# Designing a minibinder against a YacL family protein

Our target was a YacL family protein from Pontibacterium, or possibly one domain of it. The site consisted of a strand near the start of its chain, the loop after that strand, and a helix near the chain's end.

The target sequence: MEYEFSQDFTGPEARFSMGHEALGYWLTQEVGDRADKIASLFKALNDLTQGTAWDFVLDGFEYDLLLSRNDATVKAHSLNAGDEADLEEDMDFYDAESSARCGLEDFASLLKDWAEFVGYAG

The starting minibinder, 94 residues long: SALAEREFVSRREFEEALRRIEEYVRRRGSIEAFIAALMRTRLRYIRREDGSAVLRLVVPPDAEEEEVELFRVIFREEPENMRELRRFLERLRQ

Predicted starting complex, target first:
Amino acid sequence: MEYEFSQDFTGPEARFSMGHEALGYWLTQEVGDRADKIASLFKALNDLTQGTAWDFVLDGFEYDLLLSRNDATVKAHSLNAGDEADLEEDMDFYDAESSARCGLEDFASLLKDWAEFVGYAG
Amino acid sequence: SALAEREFVSRREFEEALRRIEEYVRRRGSIEAFIAALMRTRLRYIRREDGSAVLRLVVPPDAEEEEVELFRVIFREEPENMRELRRFLERLRQ
């Protein structure tokens, strides 16, 4: 998984290669440099690794995070905003920027890198 | 790793940086020019799939050497110091 972090004077941003863009949007918008969010994510990862939890869900403003012992998934709320009209079938041809998934080890490495980048003190 | 080489400045270094910024801006006569250059500056971390990583400060090509030295300190500030710096610069603009 390839990614870039950028911090200008207004704040940090994460950007991911094709297929993982939603991780960047979620990390930027829902996590940022907020110590309480970063701390809760590290606690969740520890609980999953120690076997004291099976999953973890973080409901965000625009994105939800779902962690299991095997992977991490980010989904935009816009995936749930489709019309329920009795017209044609849902057109679900393109979700590359509205959702992303990676292995739990990759997510843990990502979070460690992000925390160090934004100056999380622990 | 590239992030392990990132050092955050001490509180004392932060306070000295504020004085240096104020002095620099007074010599230049323009807080607006300083802020404009700062807003074009960014710290970049790139992680490749092969595990290689680079951490670089990207500055405007026309930035003065003294500005670049100040930007290097600014982008080594912890989040709380960065928020304080934003307030400091806003006061200088007024």

Every structure and every effect on binding described here was computed, not measured.

At the outset, the binder's first strand paired with the target's strand through backbone hydrogen bonds to Tyr3, Phe5 and Gln7. Two binder helices gathered around the target's loop residue Phe9, while other binder side chains met Asp113, Glu116 and Phe117 on the target's helix. Each candidate was made from the working design, meaning the best so far, and compared with it. All mutations were in the binder.

1. We began with Arg47Glu and Pro79Arg. Arg47, in the first strand, paired with target Tyr3 and formed a salt bridge with target Asp113; Pro79, in the fourth helix, only grazed the target. Computed binding went down sharply. Arg79 gained a salt bridge to target Asp33, but Glu47 put a negative charge beside Asp113, and binder Tyr45 lost its hold on that aspartate. Repulsion probably contributed, although either mutation could have done harm.

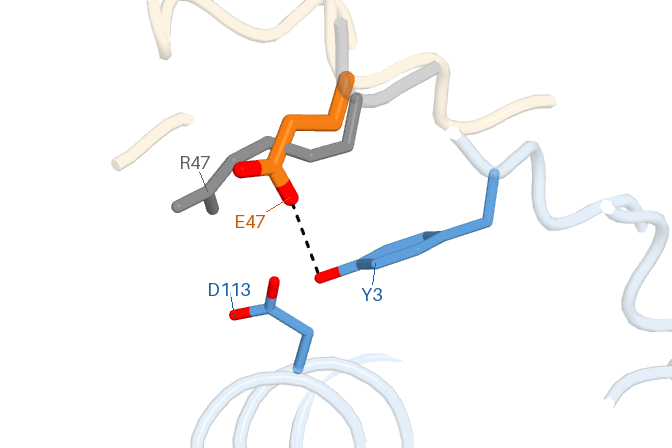
Arg47Glu near target Tyr3 and Asp113, with the old side chain gray, the new one orange and target residues blue. The close-ups each come from a single predicted structure, whose polar contacts are dashed; the text follows the consensus of the predictions, so the two can differ.

2. Leu85Phe replaced a fourth-helix leucine that rested against target Phe9. It was predicted to be damaging. The new ring still met Phe9, so the contacts offered no clear explanation; perhaps the bulkier, flatter side chain fitted less comfortably.

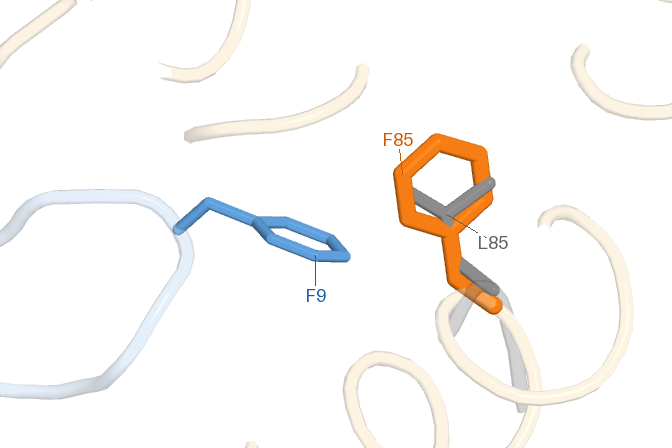
Leu85Phe beside target Phe9.

3. Next came Arg47Glu alone, at the strand position that engaged target Tyr3 and Asp113. Computed binding went down. The salt bridge gave way to neighboring like charges, the backbone bond to Tyr3 disappeared, and binder Tyr45 again let go of Asp113. The aspartate seemed to need a positive partner here.

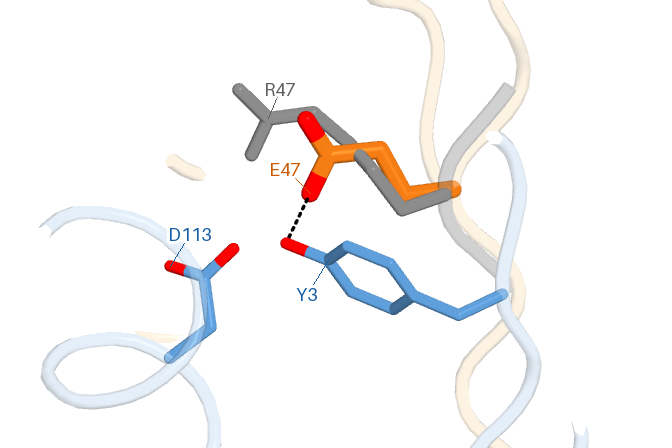
Arg47Glu with target Tyr3 and Asp113.

4. Phe75His was paired with Arg86Phe. Phe75, in the third helix, lay against target Gln7 and Asp8; Arg86, in the fourth, touched target Phe9 and hydrogen-bonded to its backbone. The pair was predicted to be severely damaging. His75 hardly reached the target, Phe86 held no lasting contact, and binder Arg42 left Asp8. Several supports around the target's loop apparently failed together.

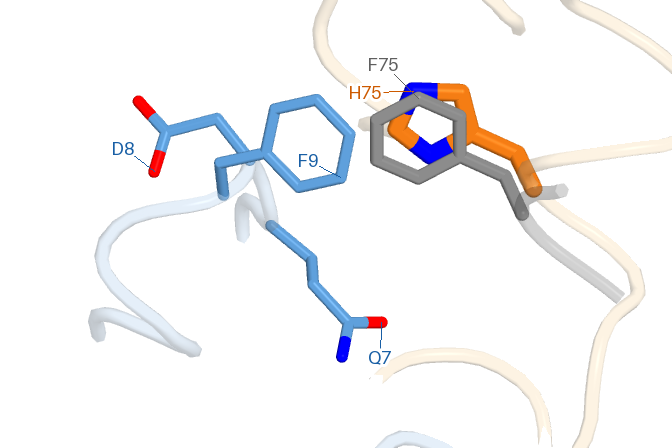
Phe75His with target Gln7, Asp8 and Phe9.

5. Arg44Leu and Arg47Lys changed two first-strand arginines, which formed salt bridges with target Glu4 and Asp113, respectively. Computed binding went up, and this candidate became the working design. Lys47 kept the salt bridge and the pairing with target Tyr3, whereas Leu44 only brushed the target. Binder Glu49 gained a backbone hydrogen bond to target Glu2, despite their like charges. The bridge to Glu4 thus looked dispensable, but neither mutation could be credited separately.

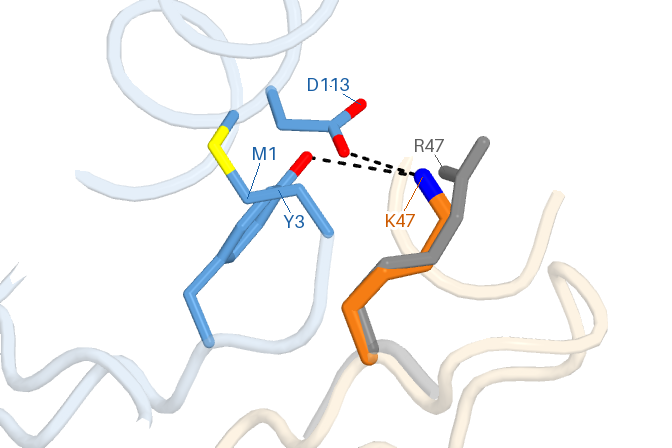
Arg47Lys with target Met1, Tyr3 and Asp113.

6. At the binder's very tip, Ser1Tyr replaced a serine that just reached target Glu116. The prediction was that it was damaging. Tyrosine found no stable partner, and contacts elsewhere vanished, including that of binder Leu3 with target Phe117. The large ring may have unsettled the opening loop.

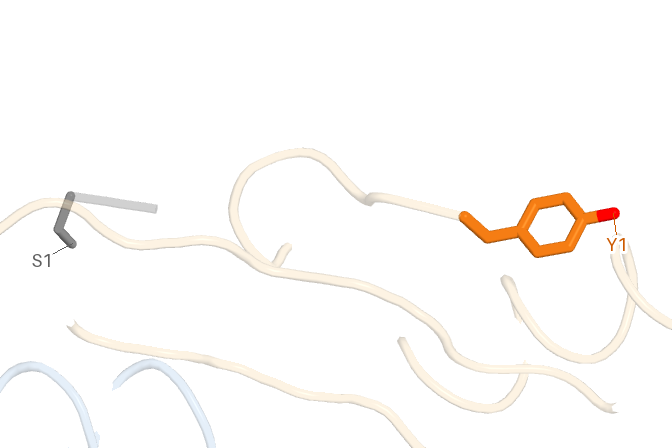
Ser1Tyr, with the old binder laid onto the new pose and no target residue near enough to draw.

7. Ser1Gly removed the side chain of that same serine near target Glu116. This was predicted to be tolerated, with essentially no change, and the working design stayed as it was. Glycine made no lasting contact, suggesting that the serine's light touch contributed little.

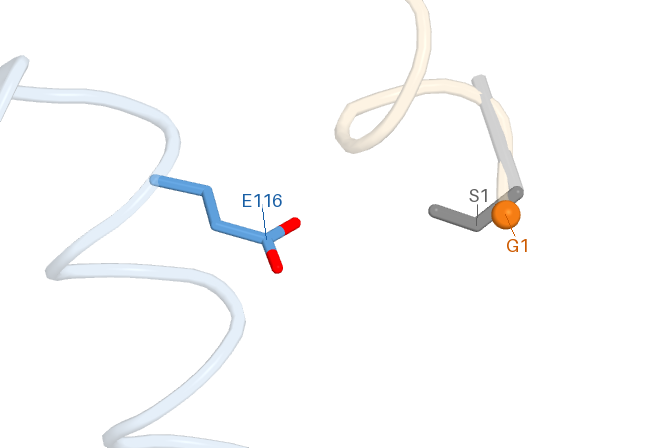
Ser1Gly near target Glu116.

8. Leu3Ile and Glu49Met altered two loops. Leu3 leaned on target Asp113, Glu116 and Phe117, while Glu49 hydrogen-bonded to target Met1 and Glu2. Together they sent computed binding down. Yet Ile3 added a contact with target Phe5, and Met49 removed the charge conflict with Glu2, though it lost the bond to Met1. These mixed changes did not readily explain the result.

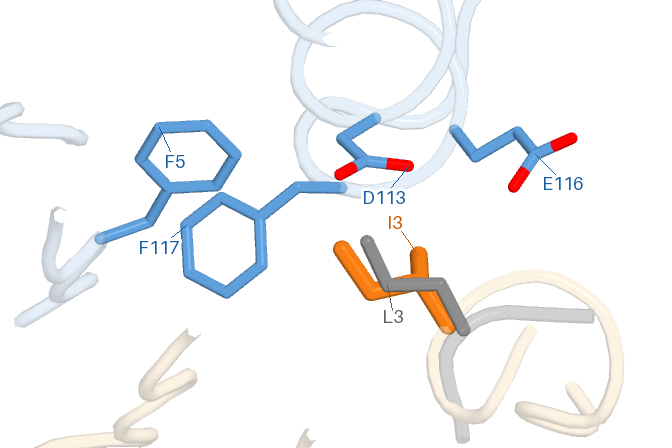
Leu3Ile among target Phe5, Asp113, Glu116 and Phe117.

9. Phe75Met and Arg86Tyr revisited the ring against target Gln7 and Asp8 and the arginine bonded to target Phe9. This candidate was predicted to be damaging. Met75 retained only Asp8, and Tyr86 touched Phe9 without the backbone hydrogen bond. Binder Leu55 also came away from target Phe117. Any of these losses might have mattered.

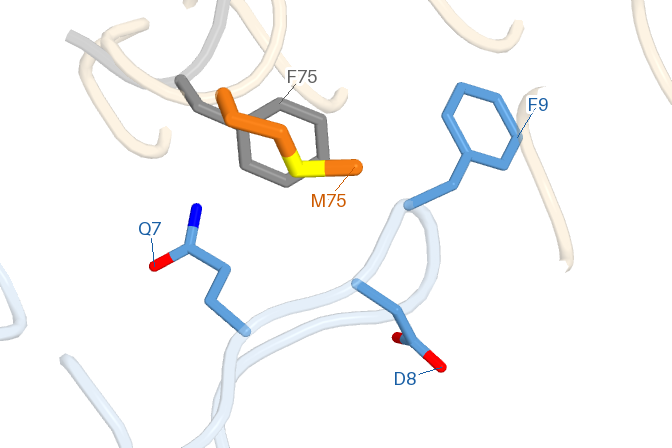
Phe75Met with target Gln7, Asp8 and Phe9.

10. Arg48Glu reversed the charge of a first-strand residue that skimmed target Met1 and Glu2. Computed binding went down. Glu48 had no persistent partner, binder Lys47 lost its backbone bond to target Tyr3, and binder Leu3 slipped off target Asp113 and Phe117. Extra negative charge near the target's acidic strand plausibly disturbed the pairing.

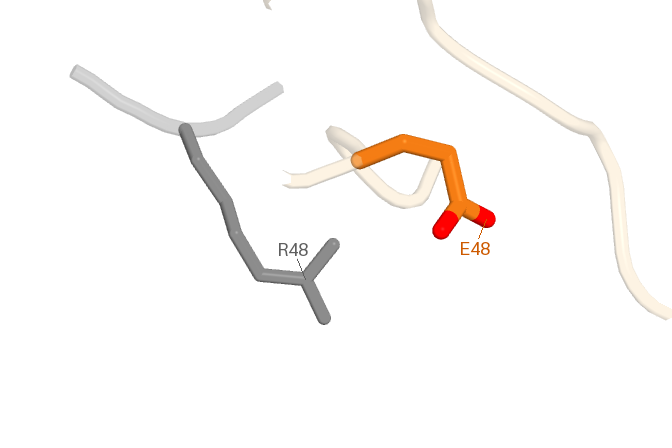
Arg48Glu, with the old binder superimposed on the new pose and no target residue within drawing range.

11. Leu85Phe and Leu89Ala enlarged one fourth-helix leucine and shrank another, both of which touched target Phe9. The combination was predicted to be damaging. Phe85 maintained contact, but Ala89 scarcely reached the ring. If alanine made room for the larger neighbor, that apparently did not make up for giving up both leucines.

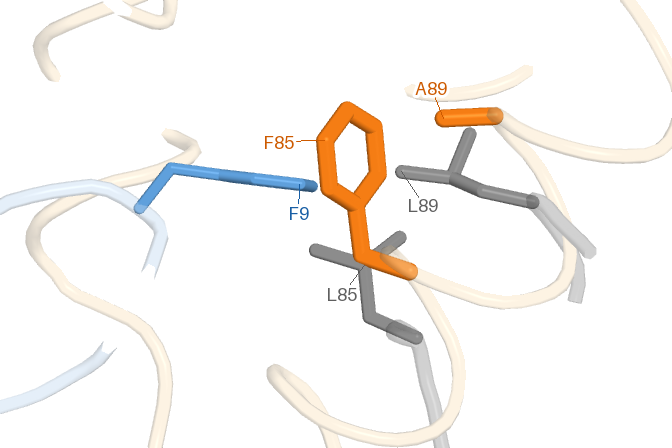
Leu85Phe and Leu89Ala around target Phe9.

12. In the opening loop, Arg6Gly replaced an arginine hydrogen-bonded to the backbone of target Phe117. With glycine there, computed binding went down. That bond was gone, as were the contacts of binder Leu3 with target Asp113 and binder Leu55 with Phe117. The arginine likely helped tether this region to the target's helix.

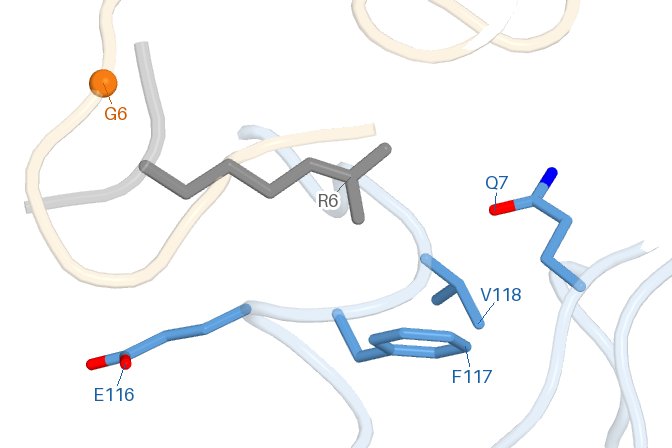
Arg6Gly with target Gln7, Glu116, Phe117 and Val118.

13. Leu85Asn put a polar amide in place of a leucine against target Phe9. It was predicted to be damaging. Asn85 made only glancing contact, and binder Arg86 lost its bond to the Phe9 backbone. Taken with the phenylalanine result, this suggested that both leucine's greasiness and its shape mattered.

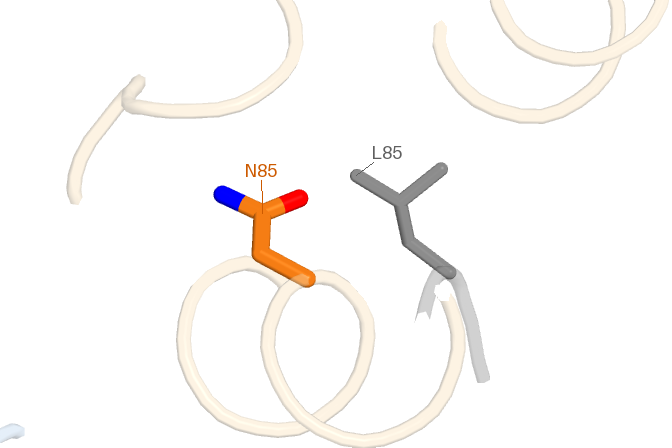
Leu85Asn, with the old binder overlaid on the new pose and no target residue close enough to show.

14. Arg86Phe now came alone, replacing the arginine that lay against target Phe9 and bonded to its backbone. Computed binding went down here too. Phe86 still touched Phe9 but could not donate a hydrogen bond. Every aromatic replacement at this position had lost that bond, which pointed to it as the arginine's important contribution.

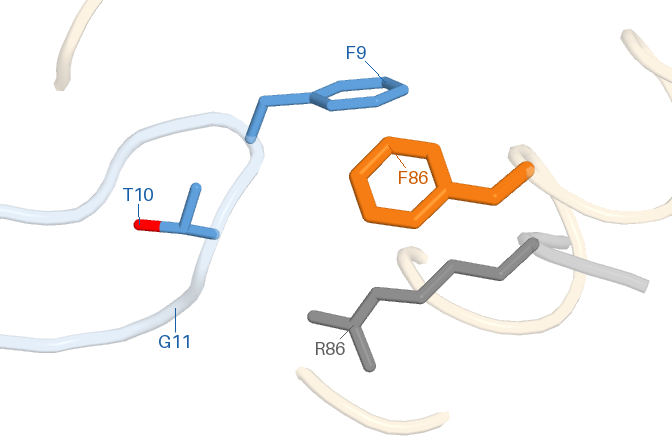
Arg86Phe beside target Phe9, Thr10 and Gly11.

15. Arg6Val was combined with Met39Tyr. Arg6 bonded to the backbone of target Phe117, and Met39, in the second helix, covered target Phe9 and Thr10. These mutations were predicted to be damaging. Tyr39 preserved both contacts, while Val6 held none. The resemblance to Arg6Gly made the missing arginine a reasonable suspect, without clearing the tyrosine.

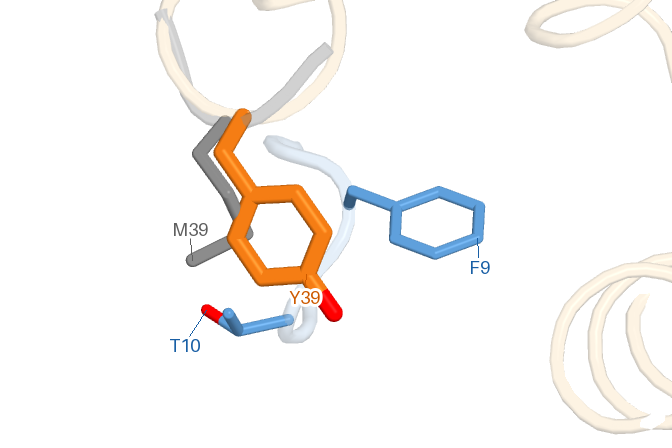
Met39Tyr against target Phe9 and Thr10.

16. Glu78Arg reversed a charge in the loop between the third and fourth helices, where the glutamate had no regular target contact. The mutation was predicted to be advantageous and joined the working design. Arg78 hydrogen-bonded to the backbone of target Gly119. Its long, hydrogen-donating side chain probably supplied a new anchor, and its positive charge may also have suited this acidic target.

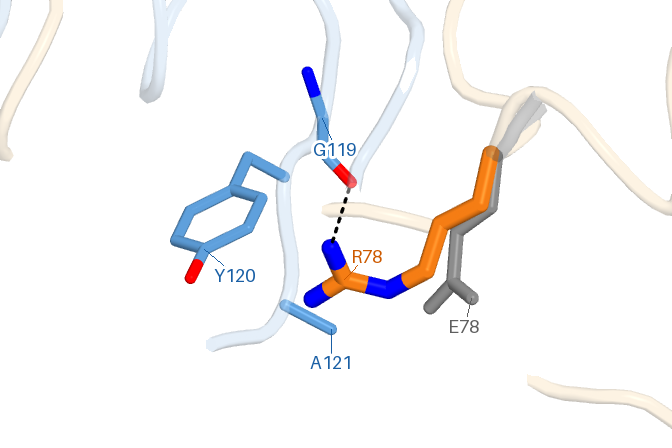
Glu78Arg with target Gly119, Tyr120 and Ala121.

17. Ala2Val enlarged an opening-loop residue that had no sustained contact with the target. Computed binding stayed about level, and the mutation was not kept. Valine found no partner either, so its added bulk presumably had nothing to act on.

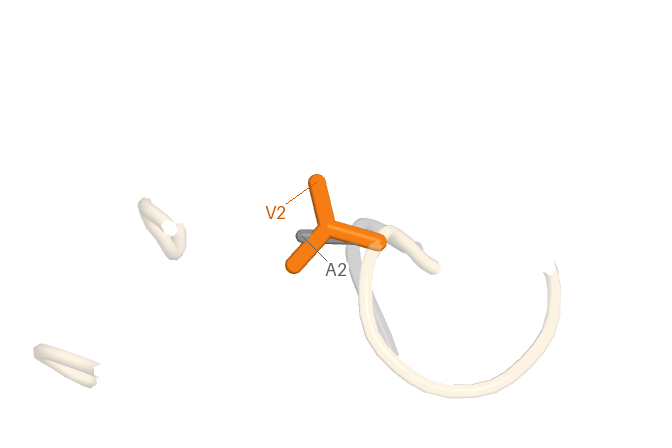
Ala2Val, with no target residue near enough to appear.

18. Leu43Gln changed a first-strand residue whose backbone paired with target Gln7 and which also pressed against target Phe117. It was predicted to be damaging. Gln43 kept both interactions, although binder Pro79 lost contact with target Gly119. A polar amide was probably a poorer neighbor for the Phe117 ring, even while touching it.

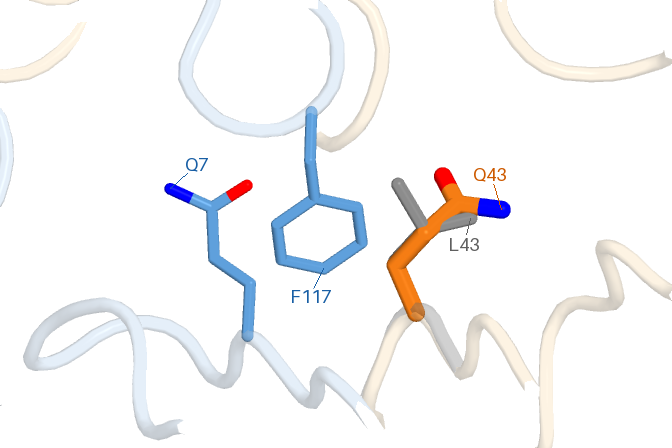
Leu43Gln with target Gln7 and Phe117.

19. Glu77Met replaced the loop glutamate next to binder Arg78, a glutamate with no consistent target contact. Computed binding went up, making this the working design. Met77 had no lasting contact either, and binder Glu49 lost its bond to target Met1, so contacts did not explain the gain. Removing a negative charge may have eased longer-range repulsion from the acidic target.

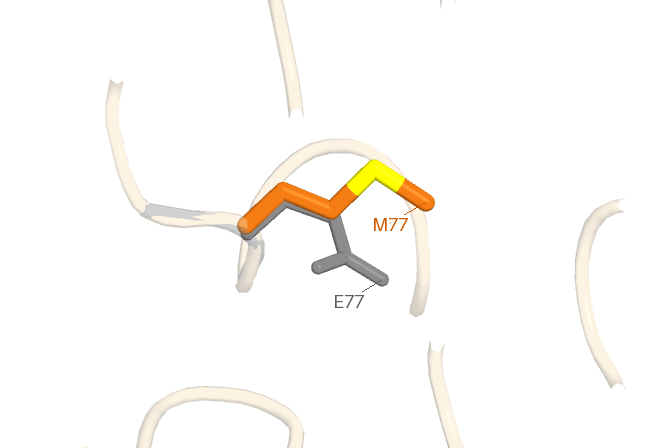
Glu77Met, with no target residue close enough to draw.

That last candidate was the best overall. It carried Arg44Leu, Arg47Lys, Glu77Met and Glu78Arg, its interface was modelled with confidence, and its computed binding stood far above that of the start.

The final sequence: SALAEREFVSRREFEEALRRIEEYVRRRGSIEAFIAALMRTRLLYIKREDGSAVLRLVVPPDAEEEEVELFRVIFRMRPENMRELRRFLERLRQ

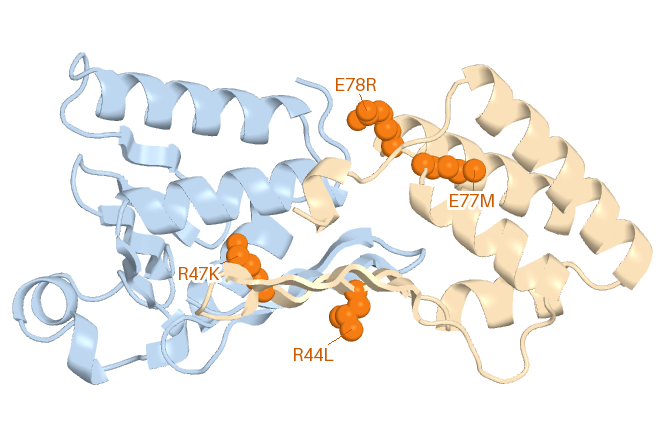
The whole final complex, with the target pale blue, the binder pale orange and side chains that differ from the start as orange spheres.

So what did this target want from a binder? The predictions favored a strand paired with the target's Tyr3, Phe5 and Gln7, with side chains reaching across to its helix. On that binder strand, this meant a nonpolar leucine at 43 against target Phe117 and a positive residue, lysine or arginine, at 47 beside target Asp113. Binder Tyr45 touched both of those helix residues, though it was never varied.

Around target Phe9, the predictions favored keeping the nonpolar cluster of binder Leu38, Met39, Met82, Leu85 and Leu89. The evidence was firmest at 85, where leucine did better than either an aromatic or a polar replacement. Binder Phe75 also stayed against target Gln7 and Asp8, but it was only ever changed alongside another residue. At binder positions 6, 78 and 86, the preferred side chain was arginine, each hydrogen-bonded to the target's backbone, at Phe117, Gly119 and Phe9 respectively.

Finally, the predictions favored replacing the glutamates at binder positions 77 and 78, although more positive charge was not a universal rule, since Arg44 could be given up. They argued against glutamate at 47 or 48, a bulky ring at the binder's first position, polar substitutes for the leucines at 43 and 85, and trading a backbone-bonding arginine for a side chain that merely touched the target or fell short of it.